The target is an HTH arsR-type domain-containing protein.

Target sequence: MTVDSAQLAALGDTTRRRIFELIAERPRSVAEITRQVAVSQSAVSQHLKVLKSSRLVRAEPKGASNVYHIDPHGLGQMRAWLDRFWSKTLAAYKQAVETPPEERP

Starting minibinder: SRIKRFIKAFEDNFETMSKIAEKIGLRLIDQKDKGEITKEEREKTLEDLKKWLKKETNKIFDKFESQ

Here is the predicted structure of the unmutated complex.
């Protein structure tokens, strides 16, 4: 089963997960993150864009650069997604139980 | 790290919860088709499963959000 929450999808990439973990230790700039990973600063910036769009991190402007922080909204969205997923799953089984055998695939 | 452990716990618990929900759901379908379970029993089982899924979801996030 593929989990399709924006946050879980964003954390599926190994490098992006490591970037998220670095920010969780303390806020960091793009340059600081780039020194800790095996990809270019351009790649780090793209990973940060994905993390920001899923609301797992947020950017704080400081001079000419951004410092990235954990955004707790992302975790809240993961919980809400999981609650909805189970609601949909139970509704599907309830419907299947009420469907005669000859009408099922 | 704490986040790394959370992601692993989420993935492991999600897989387990999915397997249990599937097993129970398929069993209910089979029992209904065989006339071995009443409507009231099916509804109670689904309600109990709903409560269990909610409880397990809370455990995942409560562990991370608490110290």
């Amino acid at each position: 089963m593929t989990v399709d929450s924006a946050q879980l999808a964003a954390l599926g990439d190994t490098t992006r997960r490591r970037i998220f973990e670095l920010i969780a230790e303390r806020p960091r700039s793009v340059a600081e993150i780039t020194r800790q990973v095996a990809v270019s600063q351009s790649a780090v910036s793209q990973h940060l864009k994905v993390l920001k769009s899923s609301r797992l991190v947020r950017a704080e402007p400081k001079g000419a650069s951004n410092v990235y922080h954990i955004d707790p909204h992302g975790l809240g969205q993961m919980r809400a997604w999981l609650d909805r997923f189970w609601s949909k799953t139970l509704a599907a089984y309830k419907q299947a139980v009420e469907t005669p055998p000859e009408e099922r695939p | 790290s704490r986040i790394k452990r959370f992601i692993k716990a989420f993935e492991d618990n999600f897989e387990t919860m999915s397997k249990i929900a599937e097993k129970i759901g398929l069993r209910l379908i089979d029992q209904k088709d065989k006339g071995e379970i009443t409507k009231e029993e099916r509804e109670k089982t689904l309600e109990d499963l709903k409560k269990w899924l909610k409880k397990e979801t809370n455990k995942i996030f409560d562990k991370f959000e608490s110290q």

Every structure and binding verdict here comes from a computed prediction, not a measurement.

## Variant 1: E11D + E22S

With E11D + E22S in place, the target was predicted to be engaged about as well as by the starting design, which remained the reference. In the binder's first helix, the shorter D11 lost a salt bridge to target R17, while S22 gained a hydrogen bond to target Y93. The changes may have offset each other, or both may have mattered little.

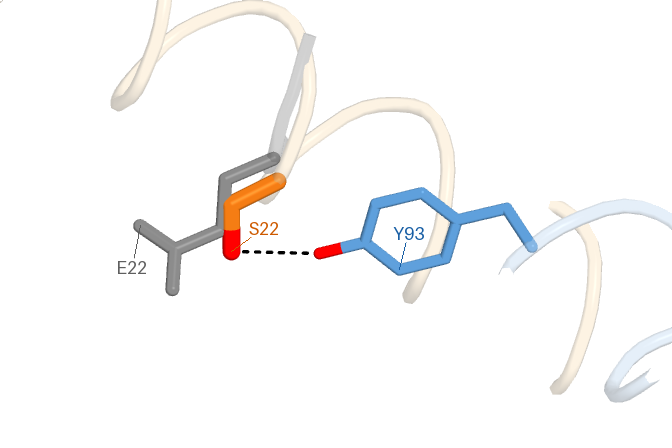
E22S beside target Y93, with the old side chain in gray, the new one in orange and the target's residues in blue. Here and below, any dashes link polar atoms that lie close in one sampled model; the text follows the consensus of the predictions, so the two can differ.

## Variant 2: F6Y + E22I + N58L + D62E

Predicted binding after F6Y + E22I + N58L + D62E was sharply reduced. In the reference, F6 rested against target L75 and M78, E22 grazed target Y93, and N58 and D62 on the second helix made polar contacts with target R79. The variant could not be placed reliably, leaving its new contacts unknown.

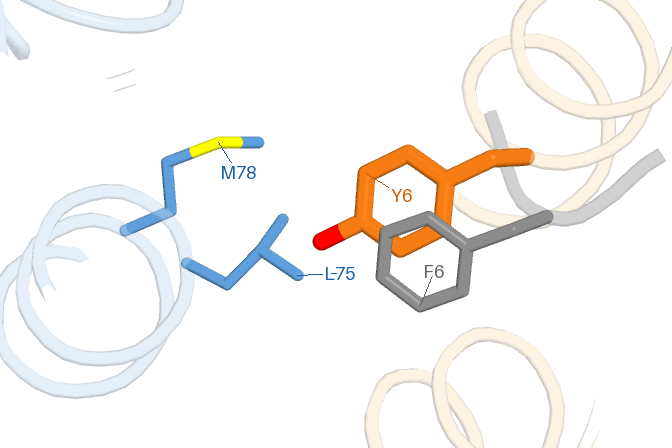
F6Y with target L75 and M78.

## Variant 3: D33Y

The D33Y variant was predicted to bind far more weakly than the reference. D33, late in the first helix, had touched target P101 and formed a salt bridge with target R104. No dependable pose emerged, but a bulky, neutral tyrosine cannot preserve that charge pairing, which may explain the drop.

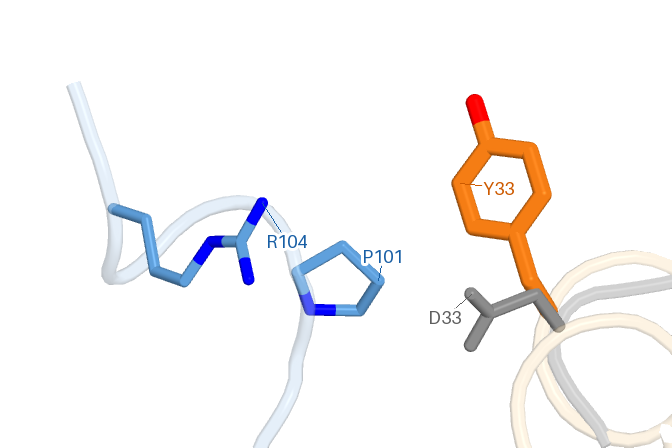
D33Y with target P101 and R104.

## Variant 4: F6W + F61W

The computed outcome for F6W + F61W was a loss in binding. W61 kept the second helix's packing against target M78 and R79, but W6 only brushed target L75, and binder D62 lost its salt bridge to R79. The larger rings may have fitted this patch poorly.

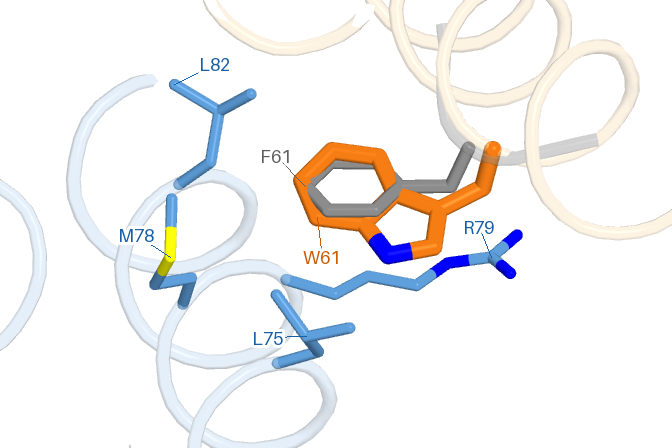
F61W among target L75, M78, R79 and L82.

## Variant 5: I7D + L53I

Introducing I7D + L53I impaired predicted binding. I7 had packed against target L11 and R17, and L53 against target W86 and L90. The new pose was uncertain, so a charge beside nonpolar L11 and altered branching at binder position 53 both remain possible causes.

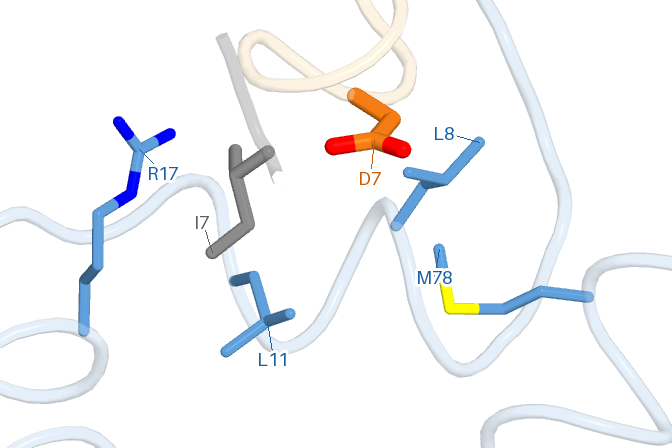
I7D near target L8, L11, R17 and M78, with the variant laid onto the earlier design's pose.

## Variant 6: I3V + F10I

For I3V + F10I, the predicted binding verdict was favorable. I3 had contacted target F20 and A24, whereas V3 lay against target R17, F20 and E21. I10 kept the contact with target L8 but gave up target M78 and L82, and binder F61 picked up L82. Smaller side chains may have let the helices settle differently. This variant became the reference.

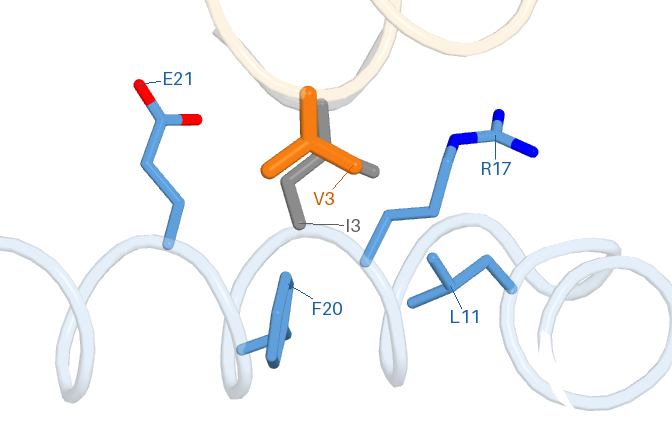
I3V near target L11, R17, F20 and E21, with the old binder laid onto the new pose.

## Variant 7: E11D

With E11D alone, modelled binding matched the reference, and the mutation was not kept. E11 now touched target M1 instead of pairing with target R17, and D11 did the same, suggesting that the acid's length mattered little.

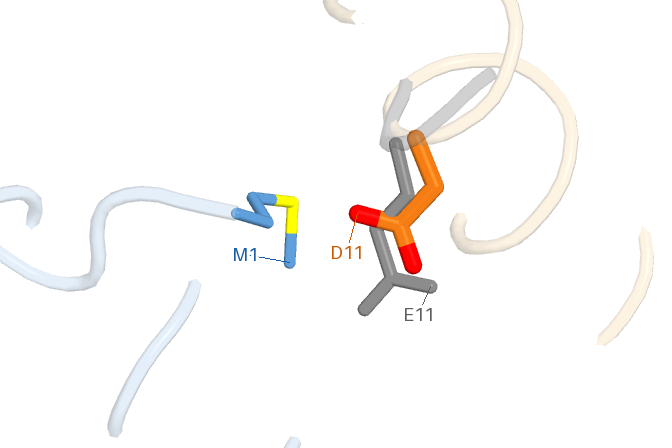
E11D beside target M1.

## Variant 8: V3H + M17W + G25M + F64V

Predicted binding after V3H + M17W + G25M + F64V fell steeply. H3 lost valine's packing around target F20, while V64, late in the second helix, lost F20 and scarcely reached target L75. W17 still met target W86, and M25 packed against target Y93. Losing nonpolar cover around F20 is a plausible cause, though no mutation was isolated.

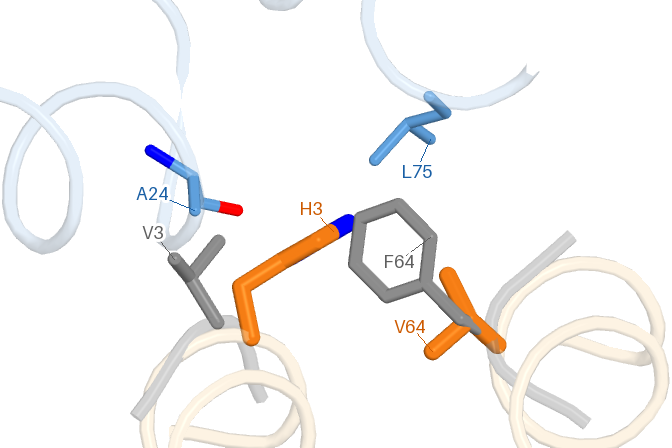
V3H + F64V with target A24 and L75, with the old binder laid onto the new pose.

## Variant 9: L28M

The L28M variant and the reference were predicted to bind about equally. Both side chains only skimmed target V97 from the first helix, consistent with a peripheral position. Leucine stayed.

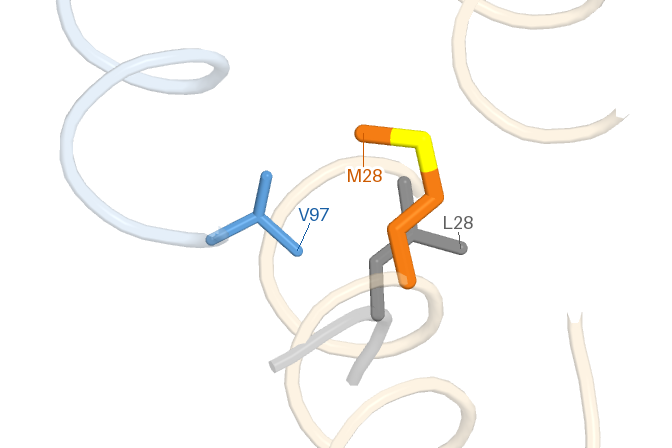
L28M beside target V97.

## Variant 10: F6Y

The computed outcome for F6Y alone was a large loss in binding, with no trustworthy pose. Phenylalanine had sat against target L75 and M78, and tyrosine's added hydroxyl may be poorly tolerated on that greasy surface. This mutation could also account for much of variant 2's decline.

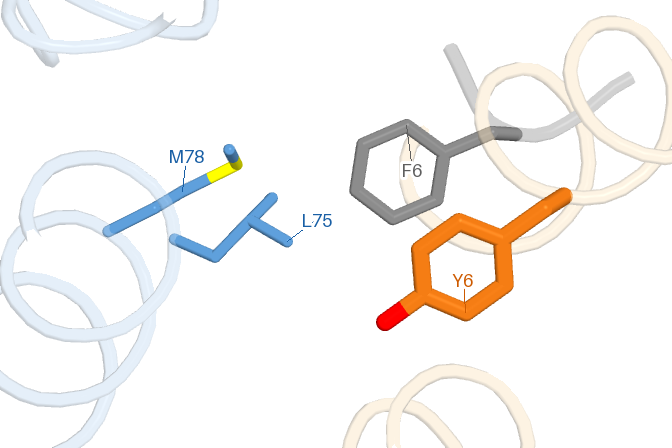
F6Y beside target L75 and M78.

## Variant 11: E22I + E43D

Introducing E22I + E43D weakened predicted binding. E22 had packed against target Y93 in this reference, but I22 hardly reached it. On the second helix, E43 had grazed target K94, whereas D43 sat near target E98. Lost packing and repulsion between the acids could both have contributed.

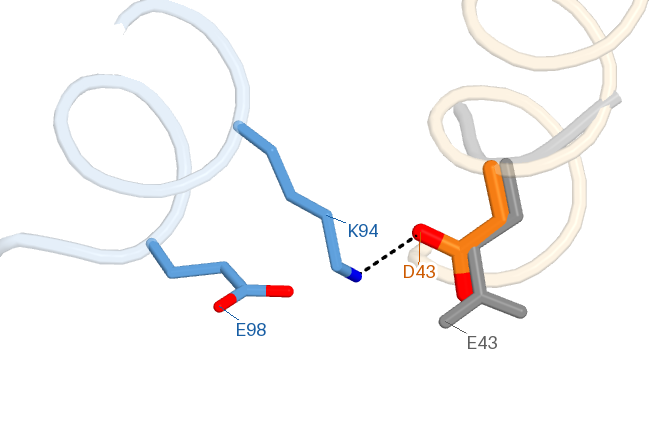
E43D with target K94 and E98.

## Variant 12: R2M + L28I + D33E + E43K

For R2M + L28I + D33E + E43K, the predicted verdict was unfavorable. M2 gained contacts with target E21 and A24, and I28 packed against target V97, but neither E33 nor K43 held a steady contact. Salt bridges from binder position 33 to target R104 and binder R42 to target E98 disappeared, perhaps outweighing the added packing.

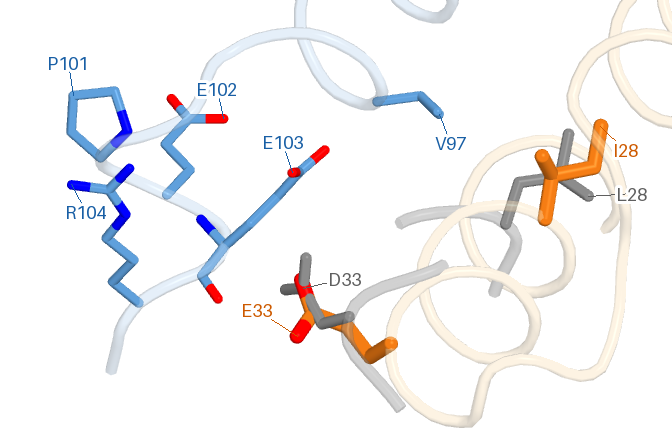
D33E + L28I with target V97, P101 and R104 and their neighbors.

## Variant 13: K50H

With K50H in place, the target was predicted to be engaged about as well as before. Histidine kept this second-helix position's contact with target L90 and added a hydrogen bond to target S87. The extra bond brought no evident benefit, and K50 stayed.

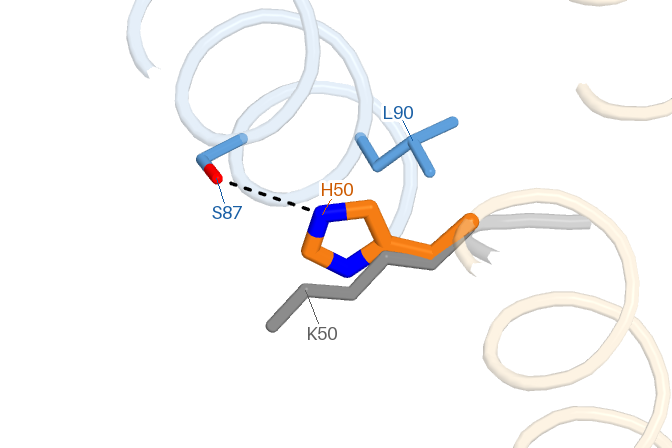
K50H with target S87 and L90.

## Variant 14: M17G

Predicted binding after M17G improved. Methionine had packed against target W86 from the first helix, and glycine left almost no contact. However, binder N13 gained a hydrogen bond to W86, and binder K32 gained one to the backbone of target V97. Glycine usually destabilizes helices, but removing the side chain may have made room for a better fit around W86. This became the reference.

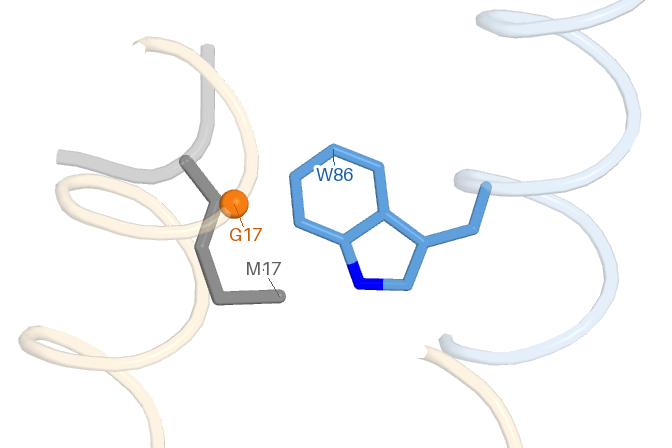
M17G beside target W86.

## Variant 15: V3L + A21V + D33E + T57I

The V3L + A21V + D33E + T57I variant was predicted to bind more weakly than the reference. L3 added target R17 to its contacts, V21 reached target W86 and L90 as well as Y93, and E33 kept the salt bridge to target R104. I57 traded target R79 for W86. These contacts do not readily explain the loss.

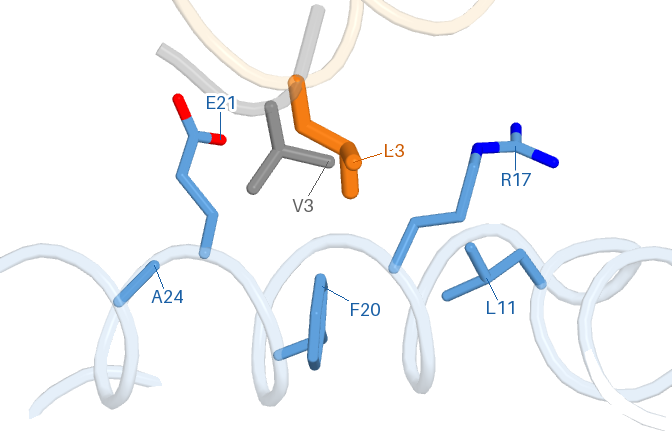
V3L among target L11, R17, F20, E21 and A24.

## Variant 16: K4D + F14I + A21V + E22K

The computed outcome for K4D + F14I + A21V + E22K, all in the first helix, was a gain in binding. K4 had only grazed target E21, while the oppositely charged D4 formed a salt bridge with target R17. I14 let go of target M1 but retained target W81, L82 and F85. V21 again spanned target W86, L90 and Y93, and K22 packed more fully against Y93.

All four were carried into the new reference, and none can take sole credit. A21V, notably, had made the same contacts in the unsuccessful variant 15.

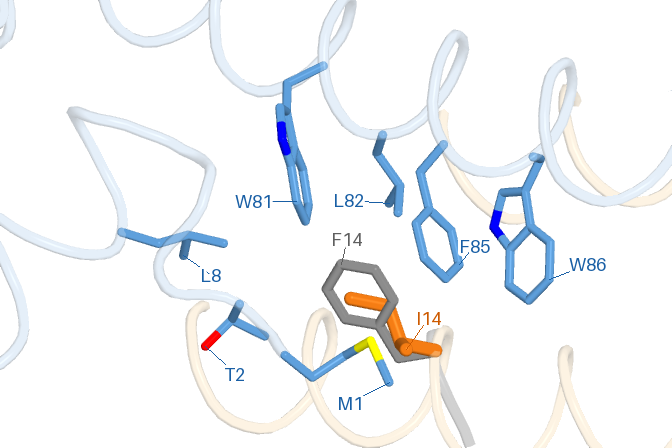
F14I among target residues including M1, W81, L82 and F85.

## Variant 17: F6Y + L53Q

Introducing F6Y + L53Q severely impaired predicted binding. Y6 still packed against target L75 and M78, so any penalty there may reflect burying its hydroxyl. The polar Q53 kept target W86 but lost leucine's contact with target L90. Because F6Y had been damaging alone, the share due to L53Q is unclear.

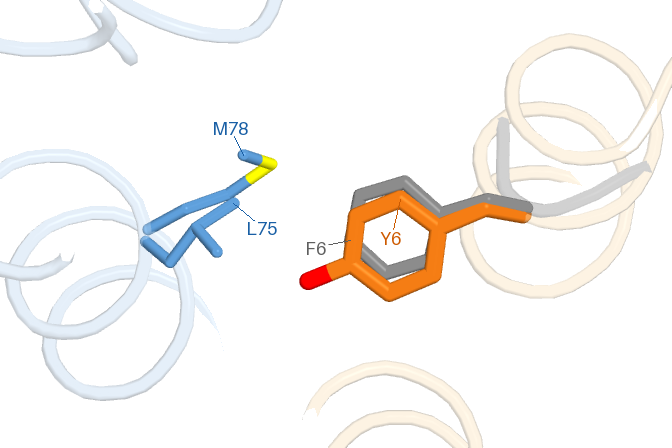
F6Y next to target L75 and M78.

## What this target wants from a binder

Variant 16 was the best design, with far better predicted binding than the start and a confidently modelled interface. It carried I3V + K4D + F10I + F14I + M17G + A21V + E22K.

Final sequence: SRVDRFIKAIEDNIETGSKIVKKIGLRLIDQKDKGEITKEEREKTLEDLKKWLKKETNKIFDKFESQ

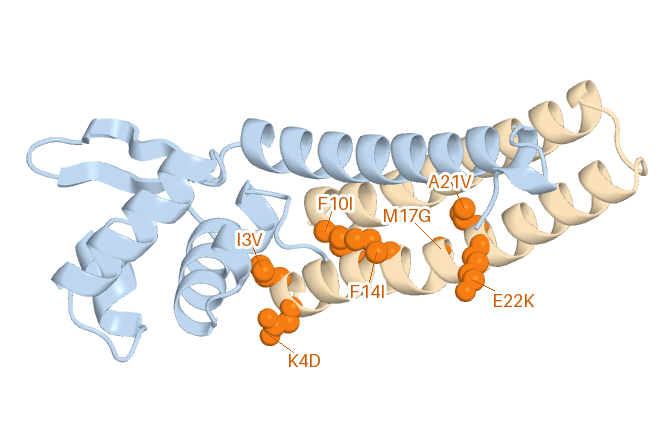
The final complex, with the target in pale blue, the binder in pale orange and side chains that differ from the start as orange spheres.

The predictions favor a nonpolar binder face without excess bulk. On the first helix, that means V3 against target F20, isoleucines at 7, 10 and 14 against target L11, L8 and the W81 patch, and V21 against target W86, L90 and Y93. Glycine is preferred to methionine at 17, the only gain traced to a single mutation. F6, F61 and F64 cover the target's L75 and M78 patch, and L53 covers target W86 and L90.

Around that face, the predictions favor complementary charges: binder D4 with target R17, D33 with target R104, R42 with target E98, K54 with target D83, and D62 and E65 with target R79. Most of these pairings were not tested individually.

The clearest things to avoid are tyrosines at binder positions 6 and 33. Combined mutations also argue, less firmly, against polar residues at 3, 7 and 53, tryptophans at 6 and 61, and a smaller side chain at 64.